Designing a minibinder for an actinomycete DUF222 domain-containing protein

The target is a DUF222 domain-containing protein from Actinomycetes.

Target sequence: MKFTEREMTVGIDIVAQRMHAALRGPFRKRDAAAAWEGLAAFAKDQRRAAVGEAVIPALLALPERPTVGATPEFTAAEYEAAAEESTRSLLEVRKPGAWEDLSEKKRTRLTRATAALTRSVVEAMPLRQDPDALIVPDDLGGLS

Starting binder: MTFSELFLRFLERARKTLTDEDREKLRRYYAEFREENGISESDLATSSTFYRLVFFLASKRNAKVAVPILVAFRDFREENADYFAAND

The predicted pose of the binder on its target:
């Protein structure tokens, strides 16, 4: 499915923050935002980039679901199929035969991890705006 | 370095994973990204703007082409880490 750069950037940023907070363990009392704010800007961008590299090919392999005002919905099987294609392609670009060299157990583990990460990014995206929406001047005063 | 200089260096790195045709399409999408974001060719590059550019480039393609773009991006980030860290 095609997502805008903004949708992907927002979703990836949220997931990168959550992953960084999880590294601090369940016993930390600080929230994810506080843990993340301690990183240098470049370190934040590296974490965003790593998430994006794993997830973007899977996002593109998801079926098209044009939605407005709602998060697009995909089944677990759809996430896993997209994640399998993505993970296989990433390995094969780096080294031909790398996917086939993995055990079935390792293929399943990588696919499920990528599928879960991809689902998290989709669910963290901002809602899609109506591309035909117009700013209505002054006659909205009754809503204020 | 300028945003255009950084993009051209990325595009040269991408020769390892992308065809000449695919790299030419990236030039068109790069111009689109700059227009949408109000970025001039002379603006200084940051890691923040650059990863957003690469996400945009990948999103304009299918999954088969997005993977080589993202692999080239990982290699490029690693090769230029000192520049991005210094301009943090």
């Amino acid at each position: 499915m095609k997502f805008t750069e903004r949708e992907m950037t927002v979703g990836i940023d949220i997931v990168a923050q959550r992953m960084h907070a999880a590294l601090r363990g369940p016993f930390r009392k600080r929230d994810a935002a506080a843990a993340w704010e301690g990183l240098a800007a470049f370190a934040k961008d590296q974490r965003r980039a790593a998430v994006g590299e794993a997830v973007i090919p899977a996002l593109l392999a998801l079926p098209e679901r044009p939605t407005v005002g709602a998060t697009p919905e995909f089944t677990a099987a759809e996430y896993e199929a997209a994640a399998e294609e993505s993970t296989r392609s990433l390995l094969e670009v780096r080294k031909p035969g790398a996917w086939e060299d993995l055990s079935e157990k390792k293929r399943t583990r990588l696919t499920r991890a990528t599928a879960a990460l991809t689902r998290s990014v989709v669910e963290a995206m901002p809602l899609r705006q109506d591309p035909d929406a117009l700013i209505v001047p002054d006659d909205l005063g009754g809503l204020s | 370095m300028t945003f255009s200089e950084l993009f051209l260096r990325f595009l040269e790195r991408a020769r390892k994973t992308l065809t000449d045709e695919d790299r030419e399409k990236l030039r068109r999408y790069y111009a689109e990204f700059r227009e949408e974001n109000g970025i001039s060719e002379s603006d200084l590059a940051t890691s923040s703007t650059f990863y957003r550019l690469v996400f945009f480039l990948a999103s304009k393609r299918n999954a088969k082409v997005a993977v080589p773009i993202l692999v080239a991006f990982r290699d490029f980030r690693e090769e230029n880490a000192d520049y991005f860290a210094a301009n943090d």

All structures and outcomes here are computed predictions, plausible but never measured.

Problem. A variant of the binder carries Ser48Tyr, Asn62Trp, Ala63Phe and Arg74Asn. Its original Arg74 salt-bridges target Glu53. Is predicted binding stronger or weaker?

Solution. Much weaker. Tyr48 and Phe63 add packing, but Asn74 offers Glu53 only a hydrogen bond. Losing the charge pair may outweigh those gains.

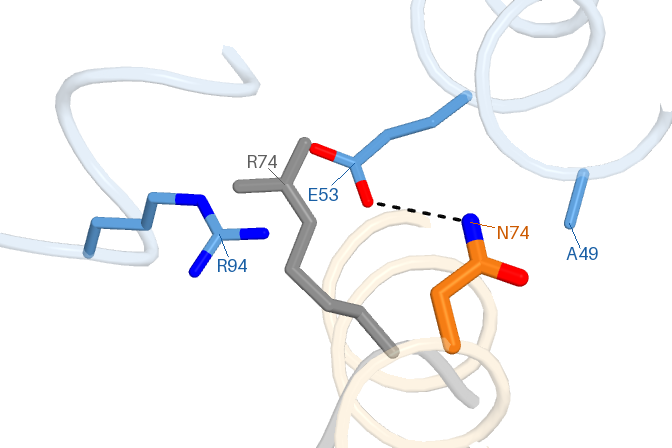
Arg74Asn near target Glu53 and Arg94, with the old side chain gray, the new orange and the target blue. These views use one predicted model apiece and draw its polar contacts as dashes; the text counts only contacts that most of the models share.

Problem. Binder Arg52 salt-bridges target Glu5, while Val67 and Leu70 flank target Pro57. Is Arg52Glu with Val67Leu and Leu70Val a predicted upgrade?

Solution. No, a steep downgrade, with no reliable bound arrangement. Glu52 would face another acid, so repulsion is a plausible cause.

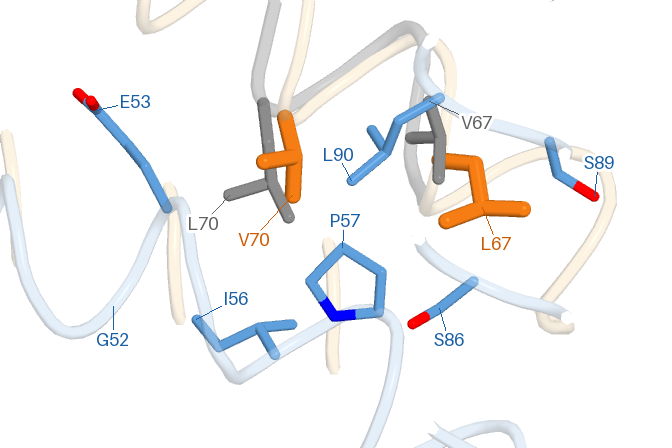
Val67Leu and Leu70Val near target Ile56, Pro57 and Leu90.

Problem. Next come Ser47Thr, Arg61Lys, Val71Ile and Asp88Gly. Binder Val71 touches target Val93 and Arg94, and Asp88 hydrogen-bonds to the target backbone at Ala41 and Phe42. Can you tell whether this variant should bind less or more avidly than the best design so far?

Solution. Less avidly, as modelled. Ile71 additionally reaches target Leu90, but Gly88 has no side chain to make those hydrogen bonds, which may cost more.

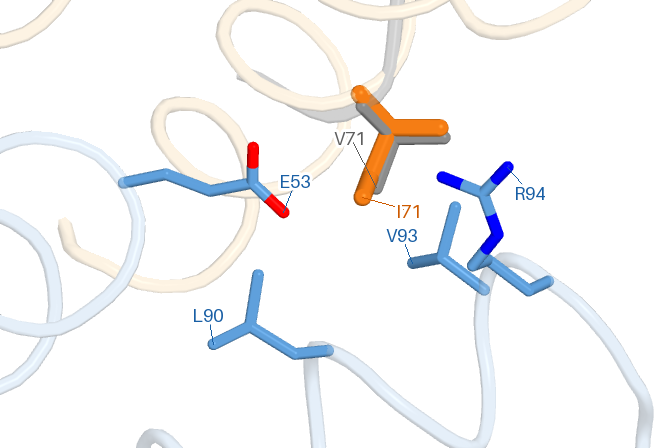
Val71Ile near target Leu90, Val93 and Arg94.

Problem. Binder Phe56 rests against target Glu5, the backbone of Lys60 bonds to target Lys2, and Arg74 pairs with target Glu53. Is modelled complex formation favoured or disfavoured by Phe56Arg, Lys60Trp and Arg74Gln?

Solution. Strongly disfavoured. Arg56 and Trp60 make little contact. Gln74 hydrogen-bonds to target Arg94 but cannot salt-bridge Glu53, again suggesting that this position needs positive charge.

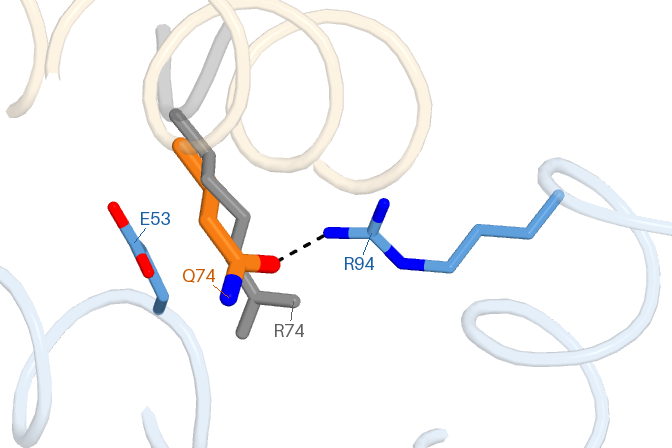
Arg74Gln near target Glu53 and Arg94.

Problem. Binder Ala63 grazes target Pro57, Leu60 and Ala61, and Arg77 contacts target Ala49 and Glu53. With Phe33Leu, Ala63Met and Arg77Lys, is predicted binding tightened or loosened?

Solution. Greatly loosened, by the look of it. Met63 extends to target Glu85 and Ser89, and Lys77 keeps the Glu53 salt bridge. Binder Phe55 loses target Ile12, but the contacts give no clear explanation for so large a drop.

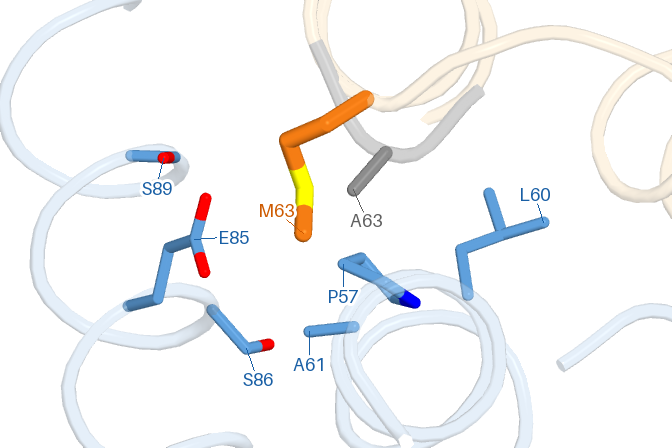
Ala63Met near target Pro57, Ala61, Glu85 and Ser89.

Problem. Binder Phe55 covers target Ile12, Ala49, Gly52 and Ile56, and Leu70 lies on target Glu53, Ile56 and Pro57. Would Phe55Trp, Leu70Asn and Asp75Ala help or hurt the predicted interaction?

Solution. Hurt, badly. Trp55 leaves Ala49 and Gly52, and Asn70 keeps only Glu53. A larger ring and a polar amide probably fit this largely hydrophobic patch poorly.

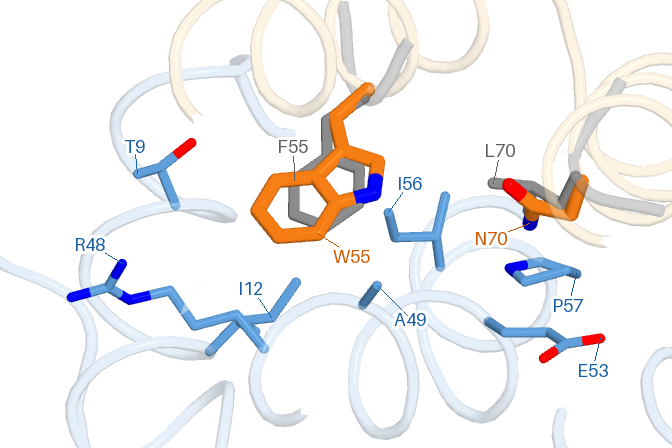
Phe55Trp and Leu70Asn near target Ile12, Glu53 and Ile56.

Problem. Take Arg52Asn, Ala63Leu, Asp75Glu and Phe84Lys. Binder Arg52 pairs with target Glu5, and Phe84 leans on target Phe42. Which word fits the predicted binding, stronger or weaker?

Solution. Weaker. Leu63 gains packing on target Pro57 and Glu85, but Asn52 has no lasting contact and Lys84 scarcely reaches Phe42. Losing a salt bridge and an aromatic contact likely dominates.

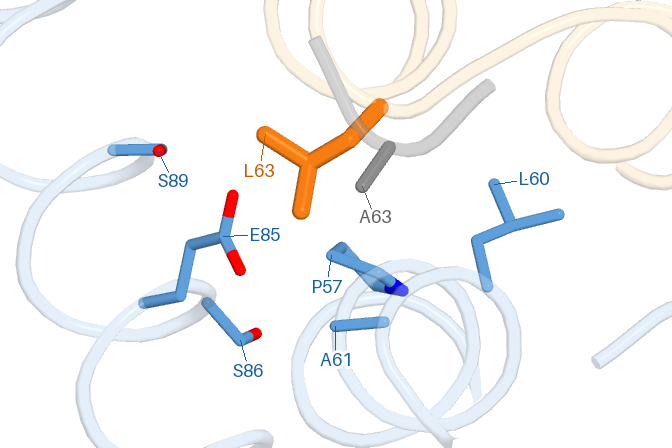
Ala63Leu near target Pro57 and Glu85.

Problem. Binder Arg52, Pro68 and Ala81 touch target Glu5, Val93 and Phe42, respectively. Is Arg52Leu with Pro68Asp and Ala81Gly a predicted upgrade?

Solution. No, a severe downgrade, and the model cannot place the binder with confidence. Leucine cannot pair with Glu5, aspartate suits a valine neighbour poorly and glycine tends to destabilize helices, so each could contribute.

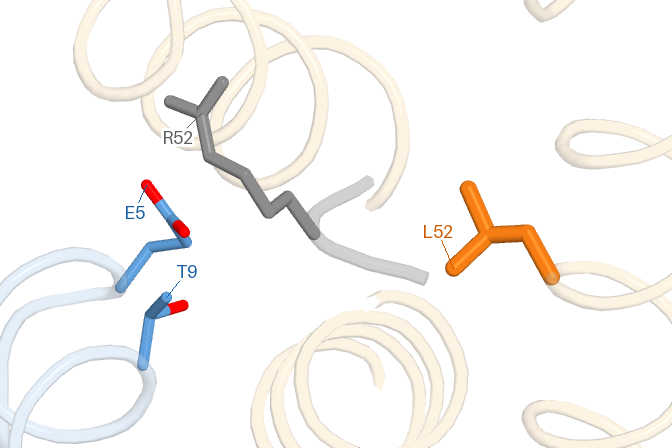
Arg52Leu, overlaid on the earlier design's pose, near target Glu5 and Thr9.

Problem. Arg52Glu, at target Glu5's partner, now comes with Ala58Gly and Ala63Leu, where the binder only brushes target Leu60 and its neighbours. Would you expect less or more avid binding than in the best design so far?

Solution. Far less avid, as predicted, with no dependable pose. Both Glu52 variants behave this way, consistent with repulsion from Glu5, though neither isolates it.

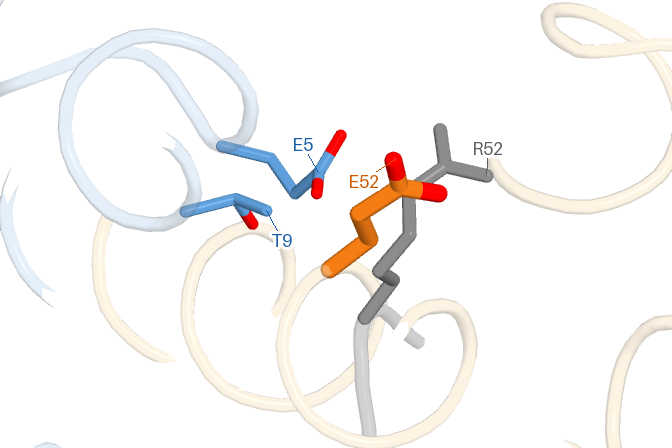
Arg52Glu, overlaid on the earlier design's pose, near target Glu5 and Thr9.

Problem. Binder Val67 nestles among target Pro57, Ser89, Leu90 and Val93, and Ser59 contacts target Lys2 and Met8. Do Ser48Glu, Ser59Thr, Val67Leu and Phe84Arg favour or disfavour the modelled complex?

Solution. They strongly disfavour it. Leu67 loses Val93, Thr59 loses the backbone bond to Lys2, and Arg84 still touches target Phe42. Leucine may be too long for this site.

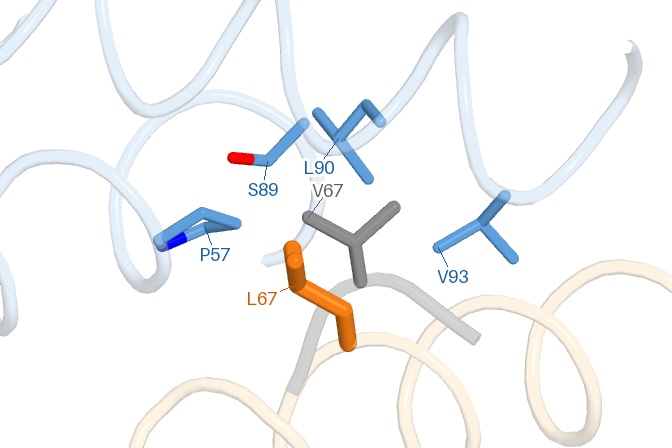
Val67Leu near target Pro57, Ser89, Leu90 and Val93.

Problem. Binder Phe33 only grazes target Glu5, as Ala63 does target Leu60; Val67 sits against target Leu90, and Ala85 against target Phe42. With Phe33Trp, Ala63Pro, Val67Ala and Ala85Arg, is predicted binding tightened or loosened?

Solution. Tightened, it appears, and all four mutations are carried forward. Trp33 hydrogen-bonds to Glu5, as phenylalanine cannot. Pro63 meets target Pro57, Leu60, Ala61 and Glu85, Ala67 keeps Ser89 and Leu90, and Arg85 stays on Phe42. Compact side chains at 63 and 67 may seat the binder's fourth helix better, though the credit cannot be divided.

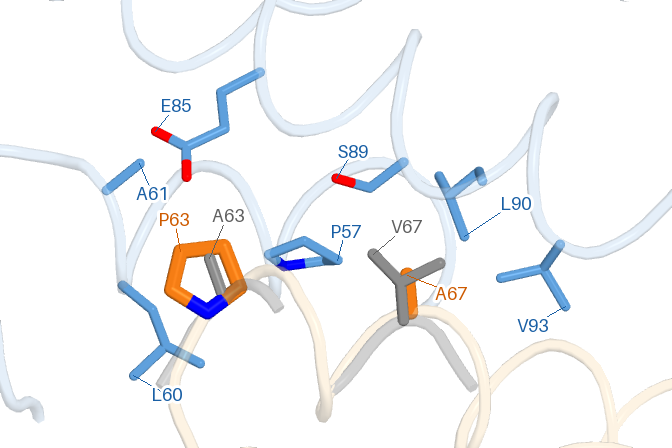
Val67Ala and Ala63Pro near target Leu60, Glu85 and Leu90.

Problem. Binder Thr17 touches target Val93, Ser48 hydrogen-bonds to target Asp45, and Tyr51 lies against target Asp45 and Arg48. Would Thr17Val, Ser48Asp and Tyr51Arg help or hurt the predicted interaction?

Solution. Help, and all three are kept. Val17 makes little contact, but binder Asp48 salt-bridges target Arg48, and binder Arg51 salt-bridges target Asp45. These complementary pairs probably outweigh the like charge that each also has nearby.

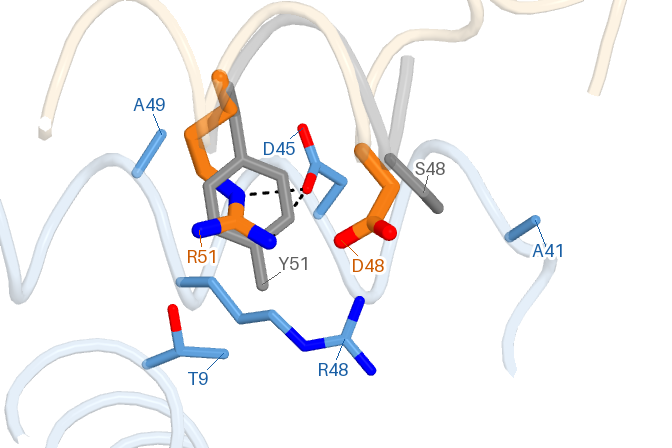
Tyr51Arg and Ser48Asp near target Asp45 and Arg48.

Problem. Binder Arg51 pairs with target Asp45, Ala66 skims target Leu60, and Ala81 touches target Phe42. Do Arg51Met, Ala66Leu and Ala81Glu make predicted binding stronger or weaker?

Solution. Much weaker. Leu66 adds hydrophobic packing and Glu81 stays on Phe42, but Met51 keeps only target Ala49. The missing salt bridge is a likely contributor.

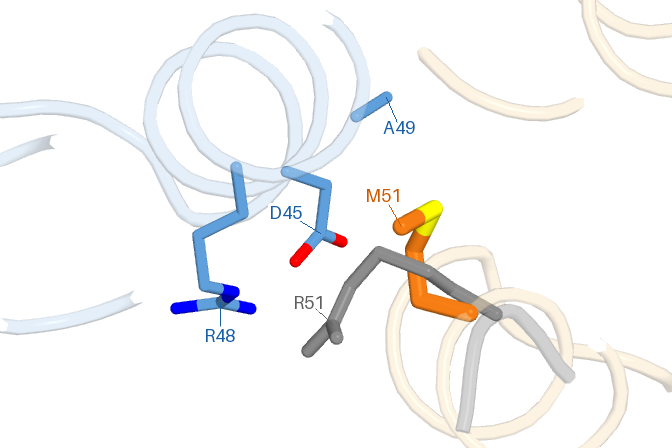
Arg51Met near target Asp45, Arg48 and Ala49.

Problem. Binder Pro63 sits on target Leu60 and Ala61, and Leu70 on target Ile56 and Pro57. Is the set Pro63Met, Leu70Trp, Phe73Asn and Asp88Tyr a predicted upgrade?

Solution. No, a large downgrade. Met63, Trp70 and Tyr88 all reach further across the target, but the binder shifts, and its Ser47 and Arg51 lose packing on target Asp45. Extra bulk may push it out of register.

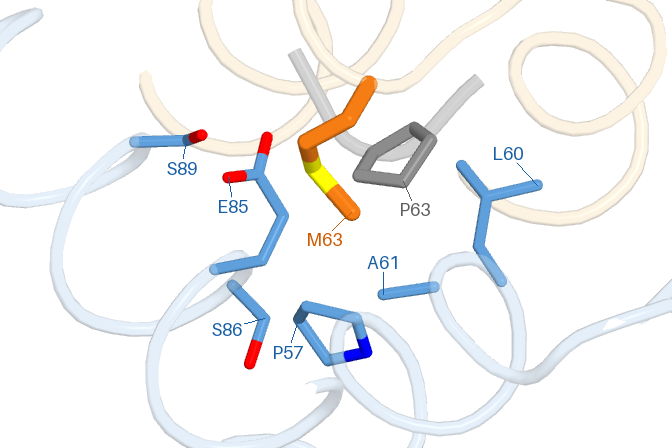
Pro63Met near target Leu60, Ala61 and Ser89.

Problem. Binder Arg51, Arg52 and Arg74 pair with target Asp45, Glu5 and Glu53, respectively. Should a variant with Arg51Tyr, Arg52His, Lys60Arg and Arg74Glu bind less or more avidly than the best design so far?

Solution. Far less avidly, the model predicts, and it settles on no convincing pose. The acids lose their arginine partners and Glu74 would face Glu53, probably ruining the charge match.

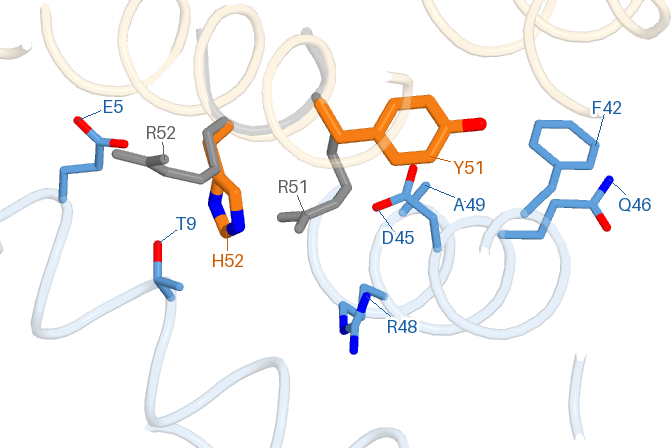
Arg51Tyr and Arg52His, overlaid on the earlier design's pose, near target Asp45 and Glu5.

Problem. Binder Asp48 pairs with target Arg48, while Arg77 and Asp88 touch target Ala49 and Ala41, respectively. Is the modelled complex favoured or disfavoured by Asp48Arg, Arg77Leu and Asp88Pro?

Solution. Neither; it is about the same, and the mutations are not kept. The binder's new Arg48 trades the salt bridge for a backbone hydrogen bond to target Asp45, Leu77 finds target Phe42, and Pro88 stays on Ala41. Gains may offset losses, and the bridge from position 48 seems dispensable.

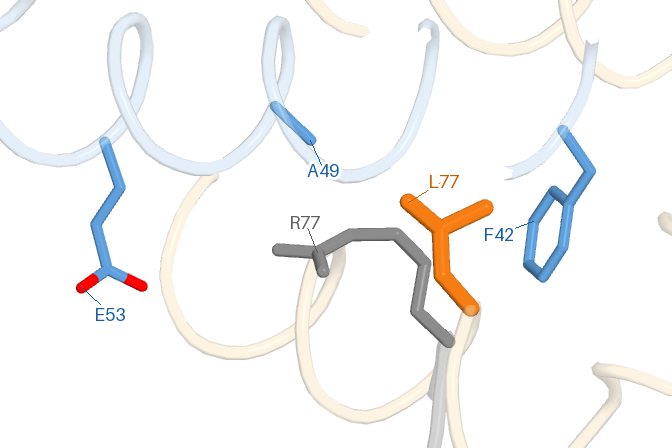
Arg77Leu near target Phe42, Ala49 and Glu53.

Problem. Binder Ala67 touches target Ser89 and Leu90, and Val71 touches target Leu90, Val93 and Arg94. With Ala67Met, Val71Glu and Asp88Leu, is predicted binding tightened or loosened?

Solution. Greatly loosened, it seems. Met67 spreads further, and Glu71 salt-bridges Arg94 but loses Leu90. Crowding at 67 and a charge against hydrophobic surface may both be costly.

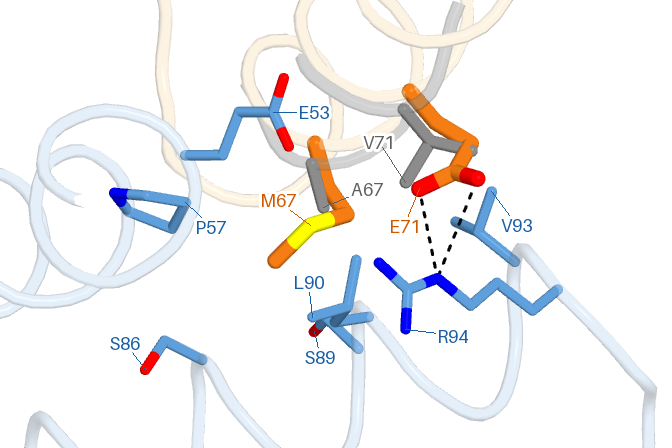
Ala67Met and Val71Glu near target Leu90, Val93 and Arg94.

Problem. Binder Asp48 pairs with target Arg48, Phe73 brushes target Ala49, and Asp88 touches target Ala41. Would Tyr29Lys, Asp48His, Phe73Val and Asp88Trp help or hurt the predicted interaction?

Solution. Hurt, greatly. Trp88 adds target Phe42, but His48 forms no salt bridge and Val73 loses contact. Unchanged binder Arg74 also loses its bridge to target Glu53, and Trp33 its bond to target Glu5, so the damage may be indirect.

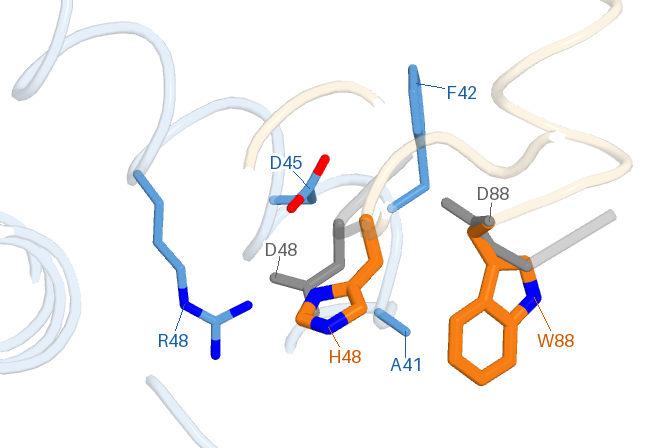
Asp48His and Asp88Trp near target Phe42, Asp45 and Arg48.

The best design overall is predicted to bind far better than the start. It combines Phe33Trp, Ala63Pro, Val67Ala and Ala85Arg with Thr17Val, Ser48Asp and Tyr51Arg.

Final binder: MTFSELFLRFLERARKVLTDEDREKLRRYYAEWREENGISESDLATSDTFRRLVFFLASKRNPKVAAPILVAFRDFREENADYFRAND

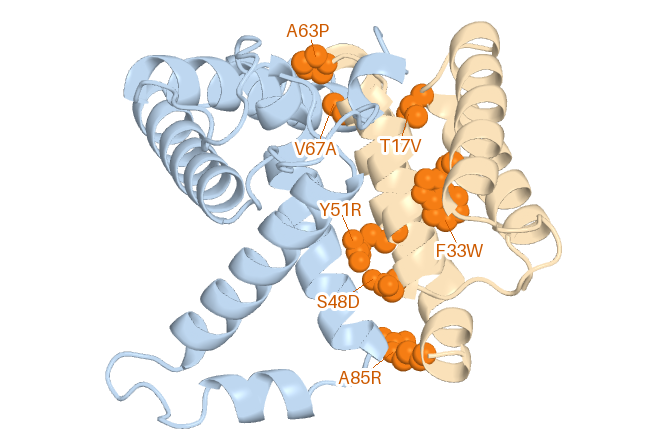
The final complex, with the target pale blue, the binder pale orange and the mutated side chains as orange spheres.

What does this target want? Although no mutation is tested alone, the predictions favour arginines at binder positions 51, 52 and 74, facing target Asp45, Glu5 and Glu53, and a hydrogen-bond donor such as Trp33 beside Glu5. Binder Asp48 complements target Arg48 but appears replaceable.

They also favour a close hydrophobic fit: binder Phe55 and Leu70 around target Ile56, Val71 on target Leu90 and Val93, and Ala81 and Phe84 on target Phe42, with compact Pro63 and Ala67 near target Leu60 and Leu90. They argue against removing or reversing the key positive charges, adding bulk at 63, 67 or 70, and putting polar side chains at 70 or 71. Touching more of the target does not by itself improve predicted binding.